# Designing an antibody Fv against endothelial lipase

The target is endothelial lipase from Obtectomera, possibly a single domain of it: MNHNTYWLYTRENMYESQELRMNDPDSLTKSNFNVSKNTVFVVHGWKGNGTNTISRILTSAFLSDGDVNVIVVDYSTNADLMYILAMEAVNQVGEFLGLFIDWLNTFGMSYETTHLVGFSLGAHVVGLAGRFCNGAIKRITALDPAGPLWYDNENRIQNTDADYVEVIHTNMLLFGFDGKIGDADFYPNGGIFMPECSINACSHSISYIYMAQ

The starting Fv, numbered sequentially along each chain: VH: EVQLQESGPSLVKPSQTLSLTCSVTGDKKGGGERSWIRKFPGNKLEYMGYIGYSGSTKYHPSLKSRISITRDTSKNQHYLQLSSVTTEDTATYYCANKNLDYWGEGTLVTVSA VL: DIVLTQSPATLSVTPGDSVSLSCRASQSVDYRLHWYQQKSHESPRLLIKYTFARQSGIPSRFSGSGSGTDFTLSINSVETEDFGMYFCQQSQSFPYTFGGGTKLEIK

Here is the predicted structure of the unmutated complex.
Amino acid sequence: MNHNTYWLYTRENMYESQELRMNDPDSLTKSNFNVSKNTVFVVHGWKGNGTNTISRILTSAFLSDGDVNVIVVDYSTNADLMYILAMEAVNQVGEFLGLFIDWLNTFGMSYETTHLVGFSLGAHVVGLAGRFCNGAIKRITALDPAGPLWYDNENRIQNTDADYVEVIHTNMLLFGFDGKIGDADFYPNGGIFMPECSINACSHSISYIYMAQ
Amino acid sequence: EVQLQESGPSLVKPSQTLSLTCSVTGDKKGGGERSWIRKFPGNKLEYMGYIGYSGSTKYHPSLKSRISITRDTSKNQHYLQLSSVTTEDTATYYCANKNLDYWGEGTLVTVSA
Amino acid sequence: DIVLTQSPATLSVTPGDSVSLSCRASQSVDYRLHWYQQKSHESPRLLIKYTFARQSGIPSRFSGSGSGTDFTLSINSVETEDFGMYFCQQSQSFPYTFGGGTKLEIK
């Protein structure tokens, strides 16, 4: 079943989220969501949630950079599962995110002004959501997409999942996917290990810090 | 907007191979997941199979020995070949994307001696 | 194969009536049940995907509900352009399958 929740932030409510609920038009019309603004979706990784470090940092960065809608996707019910089960749940998570995006489109949100940003396991979530929307989404940014068990997986993010797919690789040989994925792939310091970090978990997570800069 | 158009012969003799082409326009990158569906006389619809992003295919089990779905991503086309046809293969054939958001106009293929 | 059984086979109604079309699956399809309309001489058109999600451009008089094995397409206040065939389709398990259809016709 769908366990995704969606949390809107705008410059008018930078510190106080507003929940958007699919098929609940009042949740949308009573919110600060503005269909004429660009919309950015932020999707956390395995064991993450809608208020964790990536969600807060990217929300702040996007609102500082522009007057946009930021929708933080919380799929923590599925992301809290053991990795293999969380990985298997990504297909369902991506389908419901795609349904939600399509629902907003029926109220006037344009795919051409939509940007999906996913970290780790969330990179594959946004890929699937983009594919669900037939690749119509303007831009996907994948932050060190999860690597383990994804190399031969048909459900992994692909460059056809949006009009423009870009990937930042920071820990390819362990937590991150080793290989070219997007229309543009970026490899800070070669994409394997980041010199600011003493452990691989830091190298994996620093990808969203690089995105925020 | 995405548009799909089937082309191929409207009449095929029993035991021959039915070959159809689907041409797709209006998608931004092409190369998405593509399918073939047929509608028999009497309004019965059958999902024949699809070709995925990687080029892998899935076919309806009853057709698996006779069906081939292929593609040419540079032309944004996909193809159906159905071998050893019988009169029971008479149907309107539709191409579509995998999830059936977009359908072609359909082409009636009659299998008759 | 998952068999989808649609009922009734034919619905005869007057414009302005509200109707419900049933689709029942031989085993659970979870939420992966979709509804299509096909008018004479036209291709099928997706109306509702994933049980309840109305496609862009589909009038709000169409709605979907259900879960698991029992699903319903509802049309509030049928209009003359709504007459035609309606099919359900599942995408839970390959081969994906269609129901036998319900014909909506003018009384």

All structures here are modeled, so every effect on binding is a prediction, not a measurement.

## CDR-H3 and the CDR-L2 region

We begin with VH tyrosine 102 to lysine and VL serine 56 to methionine. The tyrosine rests against target Asn134, while the serine has no lasting contact. Predicted binding is essentially unchanged, so we keep the starting design as the running best. Lys102 loses its contact and Met56 only grazes target Asn105, suggesting that neither site contributes much.

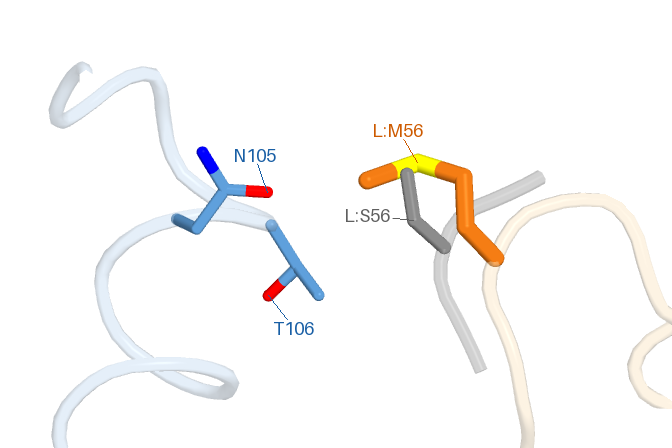
VL serine 56 to methionine near target Asn105 and Thr106, with the old side chain gray, the new one orange and the target blue. Here and below, any dashes link polar atoms that lie close in one sampled model; the text counts only contacts that most of the models share.

Now take VH tyrosine 102 to glycine, with VL tyrosine 50 to tryptophan. The VL tyrosine lies against target Glu95, Leu99 and Phe132. Predicted affinity decreases sharply. No reliable binding arrangement emerges; the larger ring may fit poorly, or glycine may loosen CDR-H3.

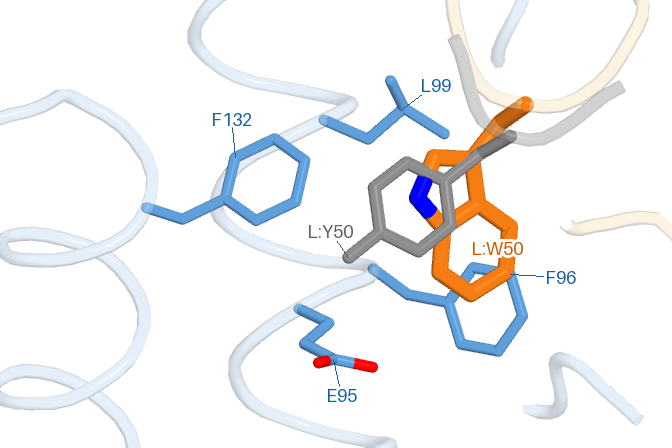
VL tyrosine 50 to tryptophan beside target Glu95, Phe96, Leu99 and Phe132.

VL lysine 49, a framework residue, forms a salt bridge with target Asp102 and touches Phe132, while VL phenylalanine 52 meets target Met22. Mutating them to leucine and methionine, respectively, is expected to hurt badly. The model cannot place this Fv with confidence, perhaps because leucine cannot pair with the aspartate.

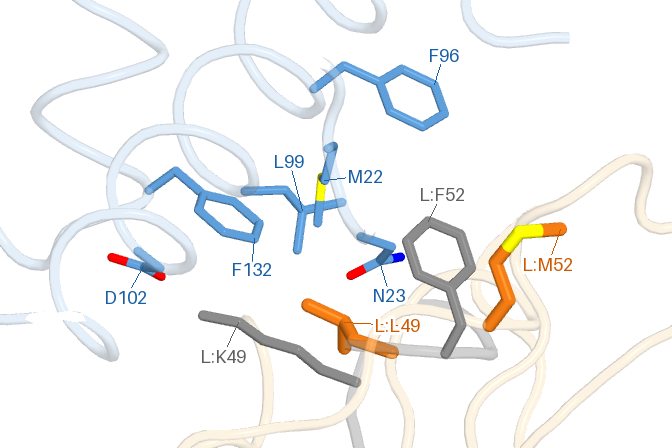
VL lysine 49 to leucine and phenylalanine 52 to methionine, with target Met22, Asp102 and Phe132.

## CDR-H2 and the light-chain loops

Next come VH tyrosine 53 to histidine and VL phenylalanine 52 to tryptophan. The tyrosine contacts target Gln158 and Thr160; the phenylalanine, Met22. Predicted binding is stronger, and this becomes the running best. His53 keeps Gln158 and hydrogen-bonds to target Arg131, while Trp52 spans target Met22 and Asn23. Either the added bond or the broader ring could be responsible.

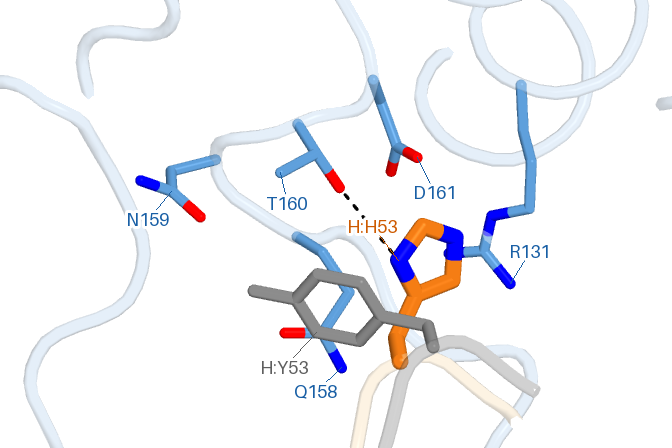
VH tyrosine 53 to histidine among target Arg131, Gln158 and Thr160.

On that background, we try VL tyrosine 31 to histidine and VL arginine 32 to glutamate. Both original residues engage target Glu95, by hydrogen bond and salt bridge respectively, and the tyrosine also touches Gln92 and Phe96. The pair is predicted to destabilize the complex greatly. The placement becomes uncertain, plausibly because one glutamate would repel the other.

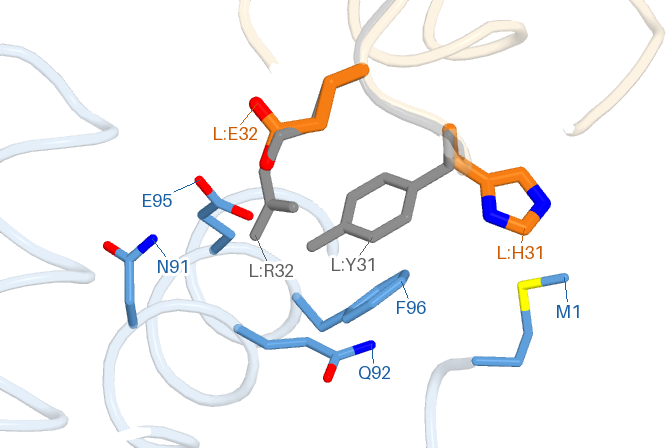
VL tyrosine 31 to histidine and arginine 32 to glutamate, overlaid on the earlier pose near target Gln92, Glu95 and Phe96.

Another design combines VH glutamate 33 to aspartate with VL tyrosine 31 to leucine, lysine 49 to glutamate and tryptophan 52 to tyrosine. On the target, Glu33 brushes Arg131, and the VL residues hold Glu95, Asp102 and Met22, among others. Predicted binding is far weaker. Asp33 and Leu31 make no stable contacts, and Tyr52 retains only Asn23. Glu49 puts negative charge beside target Asp102, a likely contributor.

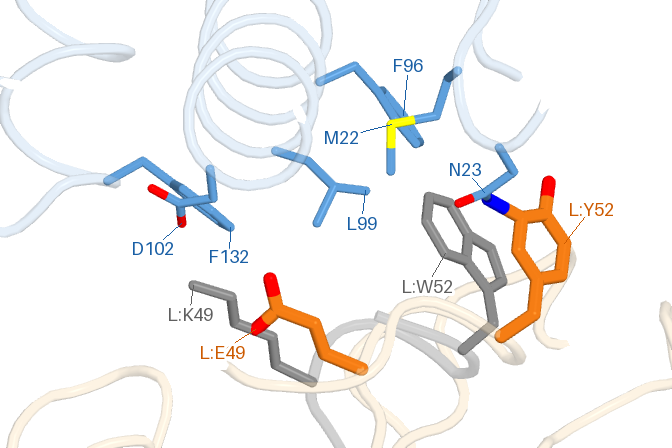
VL lysine 49 to glutamate and tryptophan 52 to tyrosine, with target Met22, Asn23 and Asp102.

## CDR-H1 and the light-chain aromatics

VH lysine 28 pairs with target Glu112 and leans on Asp163; VL tryptophan 52 covers target Met22 and Asn23. Changing both to phenylalanine is expected to reduce affinity. Phe28 merely skims target Asn134, and Phe52 hardly reaches its neighbors. Lost charge pairing and thinner packing may both matter.

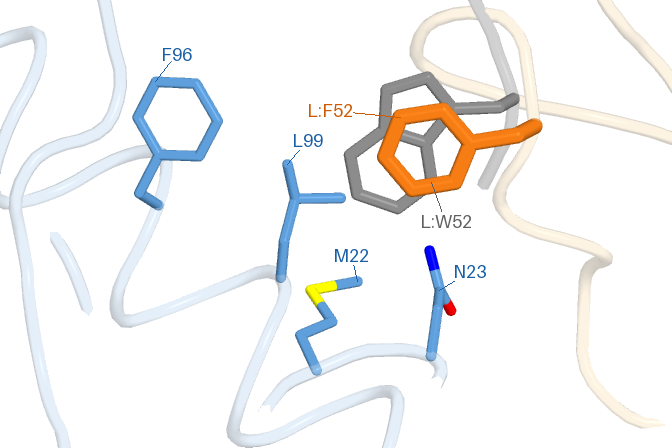
VL tryptophan 52 to phenylalanine near target Met22 and Asn23.

VH lysine 28 to phenylalanine returns, now with VL tyrosine 31 to phenylalanine, whose original ring touches target Gln92 and Phe96 and bonds to Glu95. Predicted affinity decreases steeply. Phe28 finds no lasting partner and Phe31 keeps only Phe96, so the cost may lie in losing two polar interactions together.

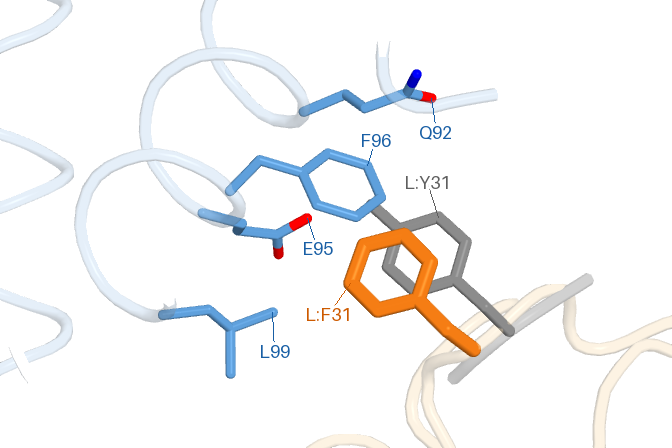
VL tyrosine 31 to phenylalanine beside target Gln92, Glu95 and Phe96.

VH lysine 29 hydrogen-bonds to the backbone of target Asn159, Ala162 and Asp163, and pairs with Asp183. We mutate it to asparagine, alongside VL tyrosine 50 to glutamine at target Glu95, Leu99 and Phe132. This is expected to hurt severely. No dependable pose remains: asparagine probably lacks the reach and charge, and glutamine the packing surface.

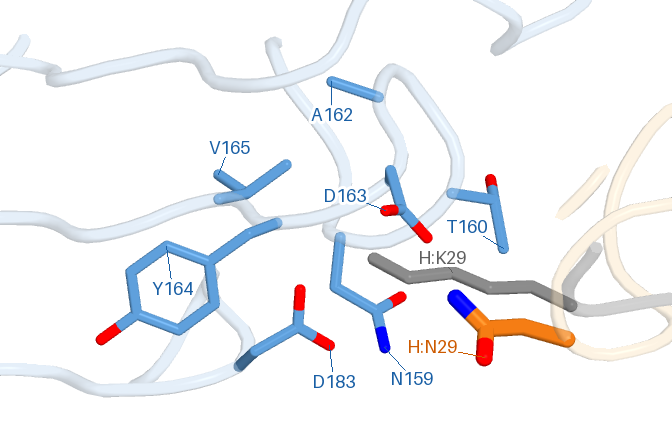
VH lysine 29 to asparagine, overlaid on the earlier pose at target Asn159, Ala162, Asp163 and Asp183.

## Around target Leu99, Glu154 and Asp163

Consider VH tyrosine 50 to aspartate and VL alanine 53 to glutamine. The old residues only graze target Glu154 and Leu99, respectively. Predicted affinity increases, giving a new running best. Asp50 makes no persistent contact, but Gln53 bonds to the backbone of target Leu99 and lies against Leu99 and Trp103. Its longer polar side chain is the likelier contributor, though other contacts shift too: VL Tyr31 lets go of target Glu95 and Phe96.

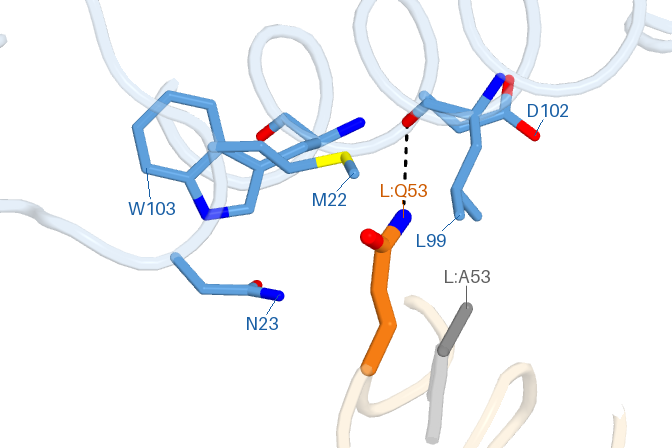
VL alanine 53 to glutamine beside target Leu99 and Trp103.

From there, we try VH lysine 28 to arginine and VH aspartate 101 to serine. The lysine now bridges target Glu112 and Asp163, and the aspartate hydrogen-bonds to target Asn134. Predicted binding is weaker. Arg28 keeps only Asp163 and Ser101 scarcely reaches Asn134; either loss could explain it.

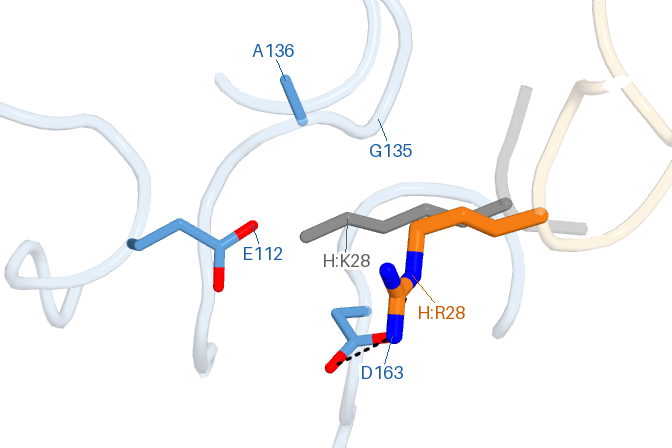
VH lysine 28 to arginine near target Glu112 and Asp163.

Next we pair VH lysine 29 to alanine with VH tyrosine 102 to glycine. The lysine holds its backbone bonds and target Asp183, while the tyrosine just brushes target Asn134. Together they are predicted to destabilize the complex severely. The pose is unresolved, probably because the lysine's network is gone, although glycine may contribute.

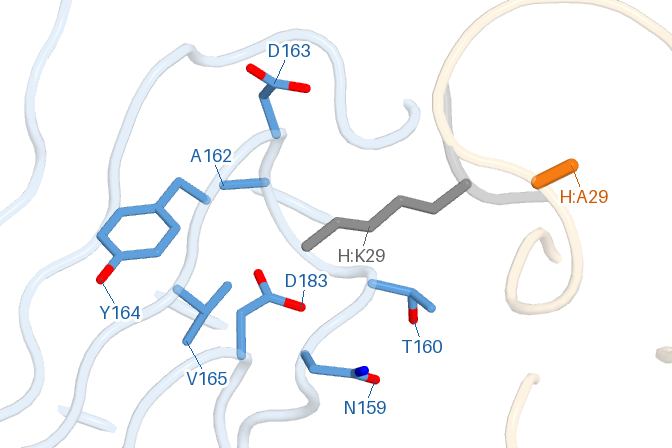
VH lysine 29 to alanine at target Asn159, Ala162, Asp163 and Asp183.

VH serine 56 to threonine comes with VL tyrosine 50 to tryptophan. The serine touches target Glu154; the tyrosine now bonds to target Glu95 while contacting Phe96, Leu99 and Phe132. The design is expected to reduce affinity greatly. Thr56 gains a bond to Glu154, but Trp50, despite keeping its neighbors, loses the bond to Glu95. Several other contacts fade, hinting that the bulkier ring disturbs the fit.

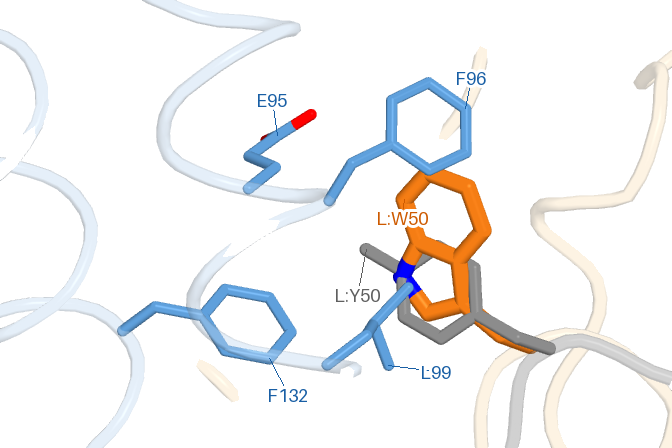
VL tyrosine 50 to tryptophan against target Glu95, Phe96, Leu99 and Phe132.

## CDR-H3 and CDR-L1

Here the mutations are VH asparagine 97 to lysine, VH asparagine 99 to arginine, VL aspartate 30 to serine and VL tyrosine 31 to glutamine. The asparagines bond to target Asn134 and the Phe132 backbone, respectively; both VL residues graze target Met1. Predicted binding is stronger, and we carry all four forward. Arg99 rests on Phe132, Lys97 and Gln31 touch only lightly, and Ser30 has no steady partner. VL Trp52 gains packing with target Met22 and Trp103. Added positive charge may suit this acidic surface, but the contacts single out no cause.

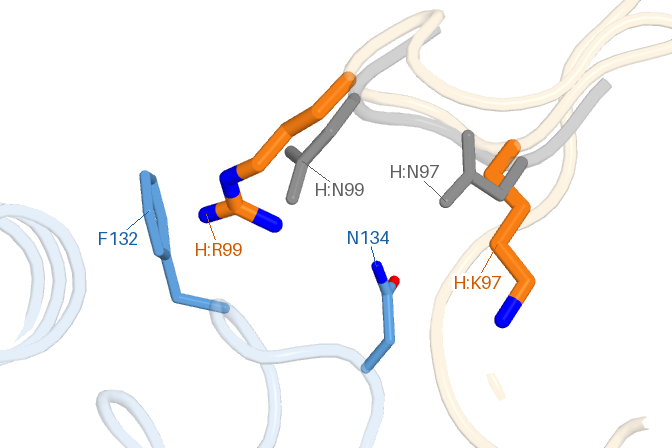
VH asparagine 99 to arginine and asparagine 97 to lysine, with target Phe132 and Asn134.

## What this target wants

That design is the best overall, with a confidently modeled interface and far stronger predicted binding than the start: VH: EVQLQESGPSLVKPSQTLSLTCSVTGDKKGGGERSWIRKFPGNKLEYMGDIGHSGSTKYHPSLKSRISITRDTSKNQHYLQLSSVTTEDTATYYCAKKRLDYWGEGTLVTVSA VL: DIVLTQSPATLSVTPGDSVSLSCRASQSVSQRLHWYQQKSHESPRLLIKYTWQRQSGIPSRFSGSGSGTDFTLSINSVETEDFGMYFCQQSQSFPYTFGGGTKLEIK

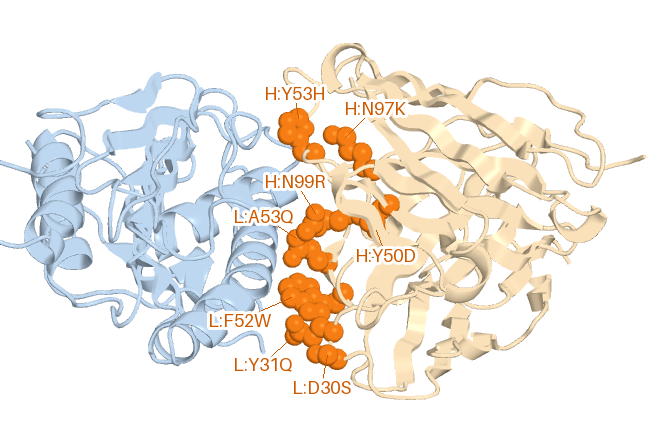
The final complex, with the target pale blue, the Fv pale orange and mutated side chains as orange spheres.

Because mutations came in groups, individual preferences remain inferences. The predictions favor positive side chains facing the target's acids: VH Lys28 at Asp163, VH Lys29 at Asp183 and the nearby backbone, VL Arg32 at Glu95 and VL Lys49 at Asp102.

At the target's Phe96, Leu99, Trp103 and Met22 patch, they favor VL Tyr50 for its ring and hydroxyl, a broad Trp52, and a hydrogen-bonding Gln53. VH His53, Ser56, Arg99 and Asp101 complete the interface at target Gln158, Glu154, Phe132 and Asn134.

They argue against acids at VL 32 or 49, removing charge from VH 28 or 29, replacing VL Tyr50 with tryptophan or glutamine, and possibly glycine at VH 102.